Mutations in a minibinder against a TonB C-terminal domain-containing protein

A methionine lies in the target β-strand with which the starting minibinder paired, flanked by an asparagine and a serine. The target was a TonB C-terminal domain-containing protein from Sediminicola sp. YIK13, and the binder was 91 residues long. All structures, and every gain, loss or lack of change described here, were computed rather than measured.

Target sequence: MKFKYLLLYTTMAAIFLLASCKEKKNDEKSNDQVELKREFSNKNMVPLIENCESDPTLSCLQNTISDIILEEAKKRKVSLINDTLQVEILVKYDGSTSILKNKTSNPLLEKISYDALSSLPEIEPAYTDFQNSYVNMSFSWFIIIQNDVLTNRIKE

Starting binder sequence: MTIEEFLEEVFEEFGPENVDPKDVVLDVKQIPVDPNEDYDEEVEEAIEELAEMAADEVGDDVEAYELEHSKMVDDDGNLLVVVALVKEKKN

Predicted complex (target, then binder):
Amino acid sequence: MKFKYLLLYTTMAAIFLLASCKEKKNDEKSNDQVELKREFSNKNMVPLIENCESDPTLSCLQNTISDIILEEAKKRKVSLINDTLQVEILVKYDGSTSILKNKTSNPLLEKISYDALSSLPEIEPAYTDFQNSYVNMSFSWFIIIQNDVLTNRIKE
Amino acid sequence: MTIEEFLEEVFEEFGPENVDPKDVVLDVKQIPVDPNEDYDEEVEEAIEELAEMAADEVGDDVEAYELEHSKMVDDDGNLLVVVALVKEKKN
Repeated sequence: MKFKYLLLYTTMAAIFLLASCKEKKNDEKSNDQVELKREFSNKNMVPLIENCESDPTLSCLQNTISDIILEEAKKRKVSLINDTLQVEILVKYDGSTSILKNKTSNPLLEKISYDALSSLPEIEPAYTDFQNSYVNMSFSWFIIIQNDVLTNRIKE
Repeated sequence: MTIEEFLEEVFEEFGPENVDPKDVVLDVKQIPVDPNEDYDEEVEEAIEELAEMAADEVGDDVEAYELEHSKMVDDDGNLLVVVALVKEKKN
């Protein structure tokens, strides 16, 4: 019912009627088969990466990803003297990941981070006991690197 | 309050059988401020940003979603802003 305590803006109608509506056909035949997703073992309300099995927290996940990015910079022998990177990652209920934000003023770091984030190890999706199901979850944080060292590790 | 407790409250509003997990979008942002300072503006800005990003995830169907938000400090002392977009199943 009206869970929003605030009175509604129903008359704030941006009229939705733009007619790209296709006419409905009633004779749709389908023999699509739903592909089974890989089963996950995560039972926590945060996405799980293997390094965090003993500490399944968002902080562990974010710090692990930050470390992966920093390790990639080291592999490429790129020095990061004073750099800031803003990252946002989506982990979908089916385990797929997307990079929603990868922002820095250092173009070398931007490329390193994009490549690292595109090749992350498997991350299992967040699990909710209430539905016995996996949900989509994104999370955003800053990564601050000074003299090749991560200086703003998130509290664990 | 935890992220899971927040989400449980949201599910209780809809009824757990009325929500498909594919229609849940939960966005979390850590706010880099001292929790003991006045951060109301930062929280409000984060809510707006997270709501916009969640709406982009659901695309043109955004009008079918209900938006809830909360802020919390987790067990490790991190300040979090959380947004949930939830669409009720049609039955």

Trial 1. The binder mutations Lys29→Ser and Glu57→Gln were together predicted to strengthen binding. On the binder's first strand, Ser29 hydrogen-bonded to target Ser140, against which the lysine had packed. In the second helix, Gln57 traded packing on target Leu90 for Leu100 and hydrogen-bonded to Ser138. The pose shifted, and backbone bonds to target Asn136 were lost. The new polar contacts may have outweighed that loss, though neither mutation was tested alone. This became the best design so far.

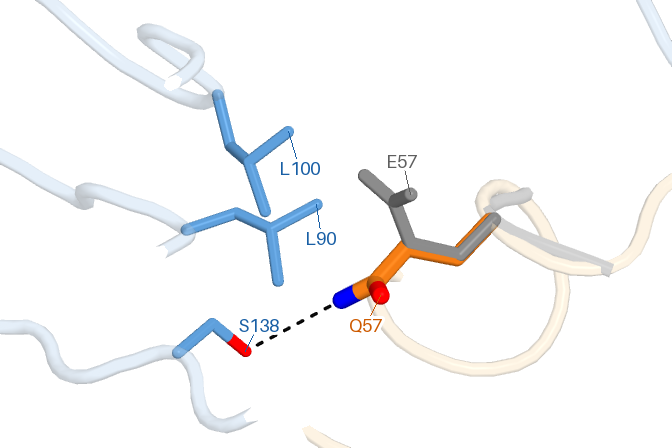
Glu57→Gln near target Leu90, Leu100 and Ser138, with the old side chain gray, the new one orange and target residues blue. Throughout, dashed lines are the polar contacts of just the one model drawn; the discussion ignores those that don't recur across predictions.

Trial 2. With Glu4→Leu, Asp20→Tyr, Leu26→Gln and Leu50→Glu, predicted affinity was far lower than for the best design so far. Gln26 kept its strand pairing but put a polar amide against target Met137. Glu50 formed a salt bridge with target Lys101 while approaching the like-charged Glu88. Leu4 still packed on target Met45, and Tyr20 grazed Gln131. Either new polar group could have been costly, and the set was dropped.

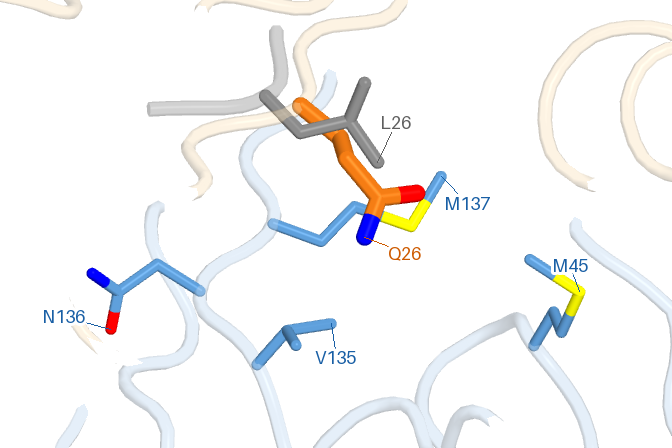
Leu26→Gln with target Met45, Val135, Asn136 and Met137.

Trial 3. Val28→Ile was predicted to weaken binding. This first-strand position kept its backbone bonds to target Ser138 and Ser140 and its packing on Met137, but exchanged Leu58 for Phe139. Binder Glu49 and Asn78 lost hydrogen bonds to target Gln86 and Ser59. The extra carbon may have fitted poorly, and valine stayed.

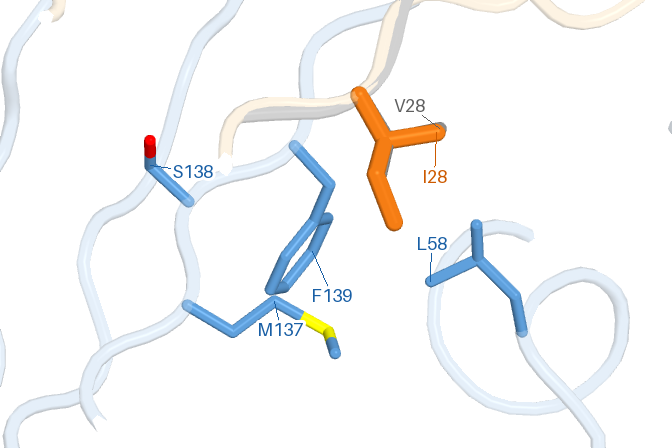
Val28→Ile among target Leu58, Met137, Ser138 and Phe139.

Trial 4. Val73→Lys with Asp75→Glu left predicted affinity essentially unchanged. Neither position, in the second strand and the following loop, touched the target consistently before or after. A shift in pose restored backbone bonds to target Asn136 but separated binder Val28 from target Leu58. The pair was not kept.

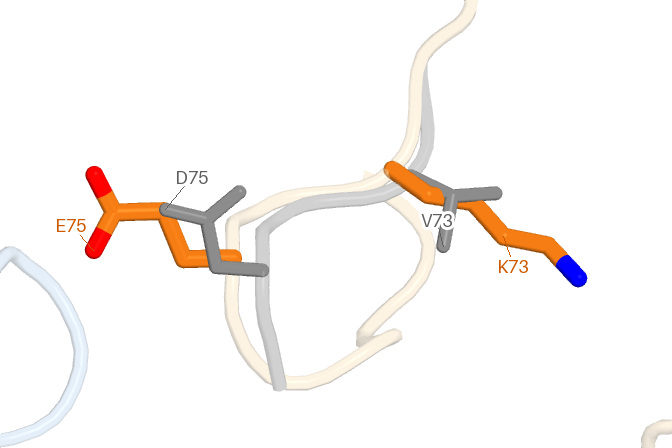
Asp75→Glu and Val73→Lys, with no target residue close enough to be drawn.

Trial 5. Glu4→Ser, Lys22→Ala, Ser29→Lys and Asp75→Glu were predicted to boost binding. In the first helix, Ser4 kept the packing on target Met45 and removed a negative charge near Asp129, giving up a hydrogen bond to that residue's backbone. Ala22, in a loop, still packed on target Tyr93 and gained a backbone bond to Asn136, as did binder Val24 and Leu26. The restored Lys29 made only slight contact, and Glu75 no steady one. Reduced repulsion and fuller strand pairing were plausible causes, with no single mutation isolated. All four were carried forward.

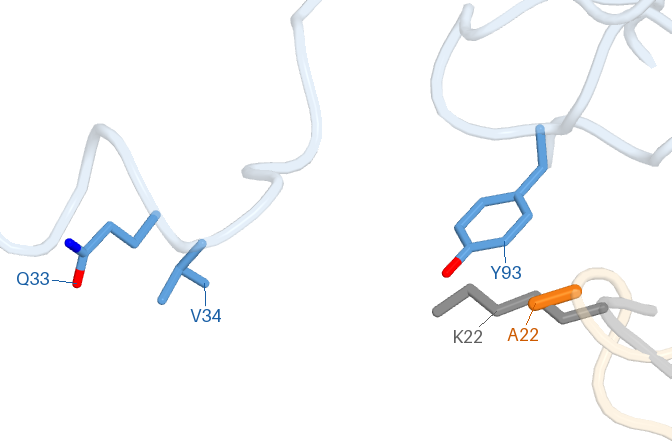
Lys22→Ala with target Gln33, Val34 and Tyr93.

Trial 6. The calculation disfavored Glu8→Tyr combined with Val25→Tyr. Tyr8 packed on target Phe130 as the glutamate had, and Tyr25 pressed more closely on Asn136 than valine did. However, binder Gln30, Gly77 and Asn78 lost hydrogen bonds to target Ser140, Lys155 and Ser59, respectively. Added bulk at one end of the interface may have loosened the other, and both mutations were discarded.

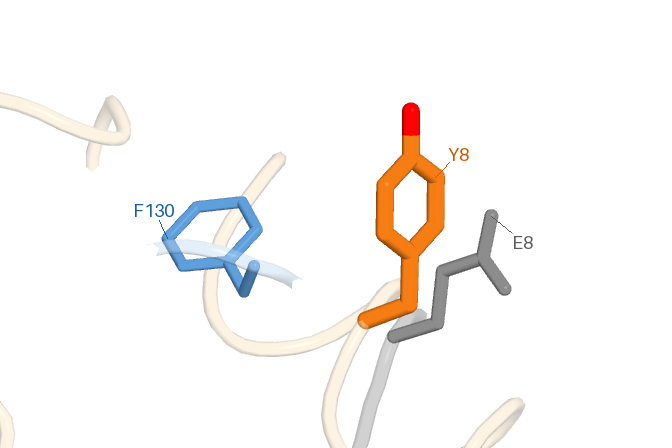
Glu8→Tyr beside target Phe130.

Trial 7. Predicted affinity was higher with Asp27→Ala alone. The aspartate, in the first strand, had hydrogen-bonded to target Ser138 but lay near the negatively charged Glu88; alanine merely brushed Ser138. Binder Ile3 gained packing on target Met137, and binder Gln30 swapped its backbone bond with target Ser140 for a bond to Ser59. Removing the repulsion was probably worth more than the lost hydrogen bonds. This became the best design so far.

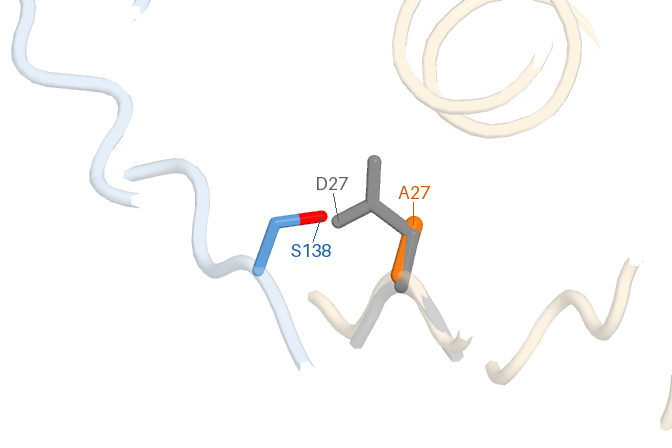
Asp27→Ala beside target Ser138.

Trial 8. Thr2→Val, Glu8→Asp, Pro21→Asp and Ala27→Val were predicted to diminish binding sharply. The binder adopted a different pose, in which Asp8 no longer reached target Phe130 and Asp21 lacked the proline's packing on Gln131 and Ser133. Val27 lay against target Asn136, while position 2 remained out of contact. Short, charged aspartates may have been poor substitutes at two packing positions. None of the four was retained.

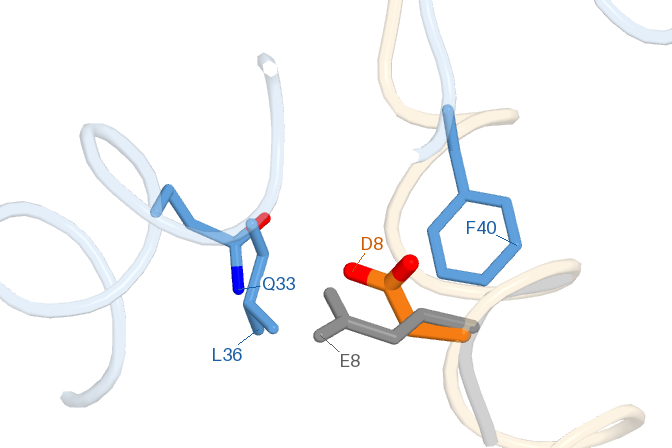
Glu8→Asp with target Gln33, Leu36 and Phe40.

Trial 9. Leu26→Asp gave a far lower predicted affinity and was rejected. Leucine had packed on target Met137 while its backbone paired with Asn136 and Ser138. In a different pose, aspartate hydrogen-bonded to target Gln131, touched Val135 and kept a backbone bond to Asn136, but lost Met137 and Ser138. A carboxylate apparently could not replace the hydrophobic side chain that held the strands in register.

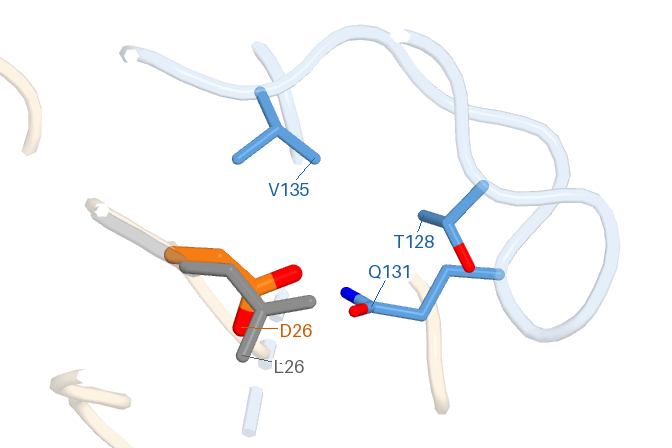
Leu26→Asp with target Thr128, Gln131 and Val135.

Trial 10. The combination of Ile3→Leu, Phe11→His, Ala27→Val and Pro35→Val was disfavored by the calculation. In the first helix, Leu3 reached target Met45 but no longer Met137, and His11 kept the contacts with Phe130 and Gln131 using a more polar ring. Val27 only skimmed target Ser138, and position 35 stayed clear. The shifted pose also brought binder Asp76 near target Asp55. Poorer hydrophobic packing or this repulsion may have contributed, and the set was not adopted.

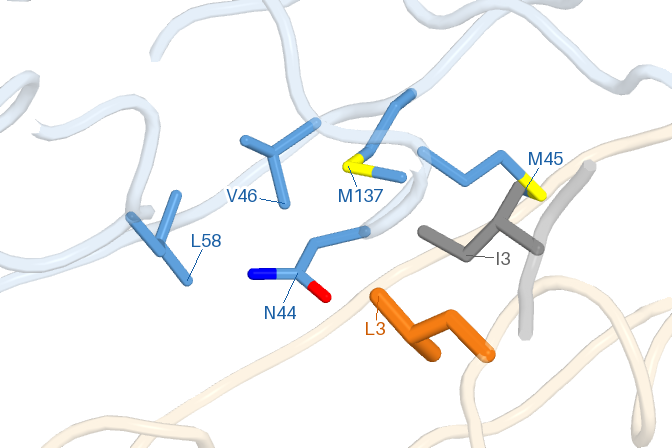
Ile3→Leu with target Met45, Leu58 and Met137.

Trial 11. Leu7→Phe and Asn78→Leu were predicted to weaken binding greatly. Phe7 kept target Met45 but exchanged Phe130 for Thr128 and Val135, and binder Ile3 lost its contact with Met45. In the third strand, Leu78 packed on target Ile154 but could not make the asparagine's hydrogen bonds to Ser59 and the Lys155 backbone. Crowding at the helix and the lost polar anchor were both possible causes. The pair was discarded.

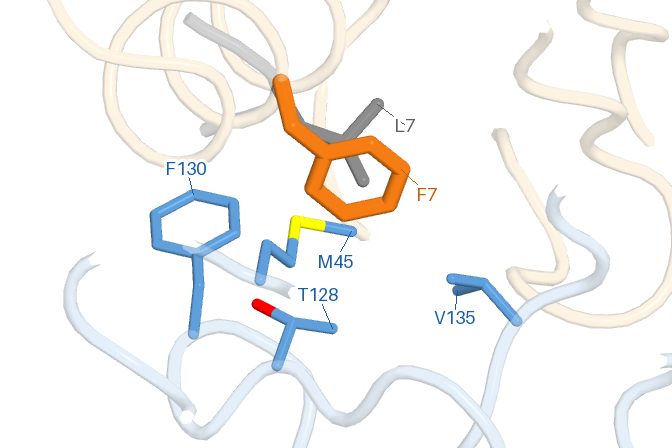
Leu7→Phe among target Met45, Thr128, Phe130 and Val135.

Trial 12. For Lys29→Phe, predicted affinity was lower. The ring packed on target Ser140 and Phe142, where lysine had hardly made contact. The pose shifted, however, separating binder Ile3 from target Met137 and binder Val28 from target Phe139. The new contact seemed to come at the expense of the central packing, so lysine remained.

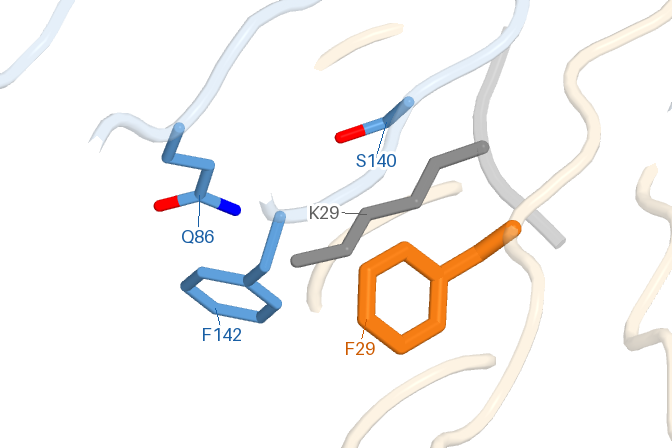
Lys29→Phe near target Gln86, Ser140 and Phe142.

Trial 13. Glu44→Leu with Leu67→Val had no clear effect on predicted binding. These positions, in the second helix and second strand, made no lasting target contact in either form. Binder Met53 gained packing on target Leu100 as the pose shifted, but the best design so far was unchanged.

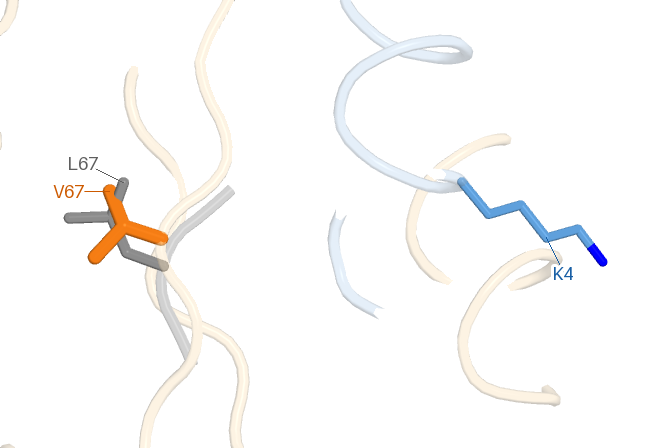
Leu67→Val with target Lys4.

Trial 14. The calculation strongly disfavored Pro21→Tyr together with Leu26→Phe. Tyr21 kept target Ser133 but lost Gln131. Phe26 still packed on target Met137 and paired with Ser138, yet both it and binder Val24 lost backbone pairing with Asn136. Binder Val24 and Ile3 also came away from target Val135 and Met137, respectively. One or both rings may have pried this end of the strand away, and neither was kept.

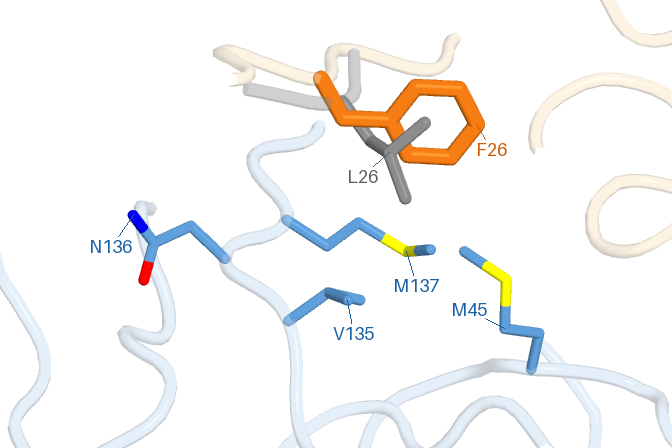
Leu26→Phe with target Met45, Val135, Asn136 and Met137.

Trial 15. Glu8→Leu, Val28→Leu, Gln57→His and Gly77→Asp were predicted to diminish binding substantially. Leu28 kept target Met137 and Ser138 but lost Leu58, Phe139 and the pairing with Ser140. His57 only grazed target Leu100, without the glutamine's Leu90 packing or Ser138 hydrogen bond. Positions 8 and 77 retained their contacts with target Phe130 and, faintly, Lys155. As with isoleucine, a larger residue at position 28 seemed to fit poorly, although it was not isolated here. The set was dropped.

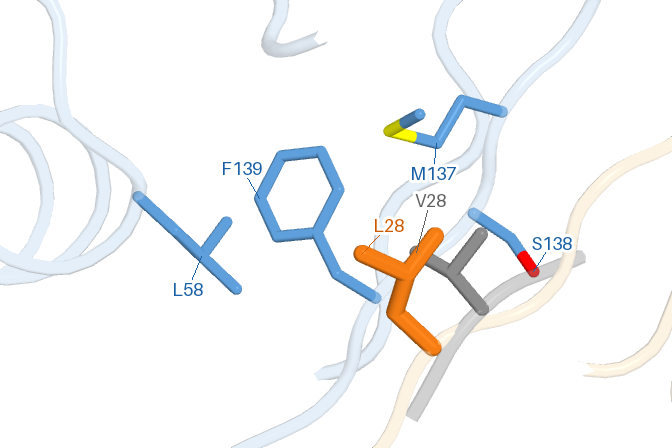
Val28→Leu among target Leu58, Met137, Ser138 and Phe139.

Trial 16. Ala22→Lys, Ile47→Phe, Leu67→Asp and Gly77→Asn lowered predicted affinity and were not retained. Lys22 made the same contacts with target Tyr93 and Asn136 as alanine, Asn77 lost a marginal one with Lys155, and positions 47 and 67 stayed off the target. The pose was different, but these contacts did not explain the outcome.

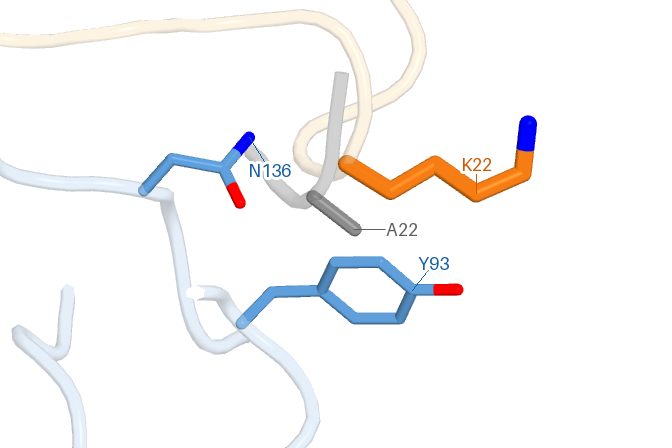
Ala22→Lys beside target Tyr93 and Asn136.

Trial 17. Glu48→Met was neutral in the calculation. Neither side chain at this second-helix position made steady contact with the target, and although the pose shifted, the mutation was not carried forward.

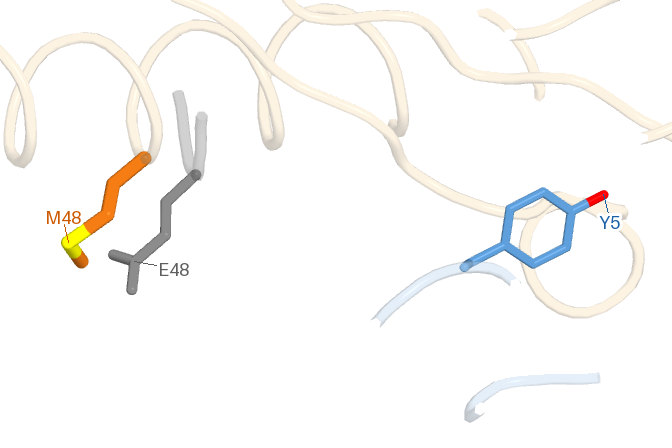
Glu48→Met with target Tyr5.

The best design overall came from trial 7 and carried Glu4→Ser, Lys22→Ala, Asp27→Ala, Glu57→Gln and Asp75→Glu. Its predicted binding was far stronger than that of the starting design, and its interface was modelled with confidence.

Final binder sequence: MTISEFLEEVFEEFGPENVDPADVVLAVKQIPVDPNEDYDEEVEEAIEELAEMAADQVGDDVEAYELEHSKMVDEDGNLLVVVALVKEKKN

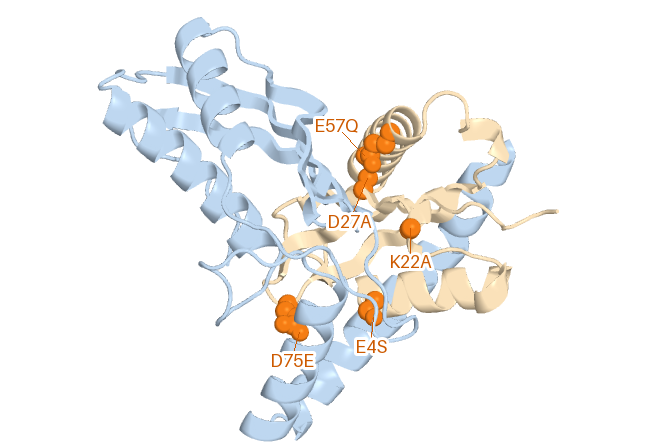
The final complex, with the target pale blue, the binder pale orange and side chains that differ from the start as orange spheres.

Overall, the predictions favored a binder strand paired with target Asn136 to Ser140, with modest hydrophobic side chains on Met137: leucine at binder position 26 and valine at 28, which also reached target Leu58 and Phe139. In the first helix, binder Ile3, Leu7 and Phe11 covered target Met45 and Phe130, while binder Pro21 and Val24 met target Ser133 and Val135. Amides suited the edges, with binder Gln57 bonding to target Ser138 and binder Asn78 to target Ser59 and Lys155, though support for these helix, loop and amide choices came only from combined mutations.

Small, uncharged residues were favored at binder position 27, near target Glu88, and less certainly at position 4, near target Asp129. The predictions argued against a negative charge at binder positions 26 and 27, a larger side chain at 28 and an aromatic ring at 29. Added bulk often made a new contact while existing ones were lost, so the calculation favored preserving the strand pairing and the close packing around target Met137.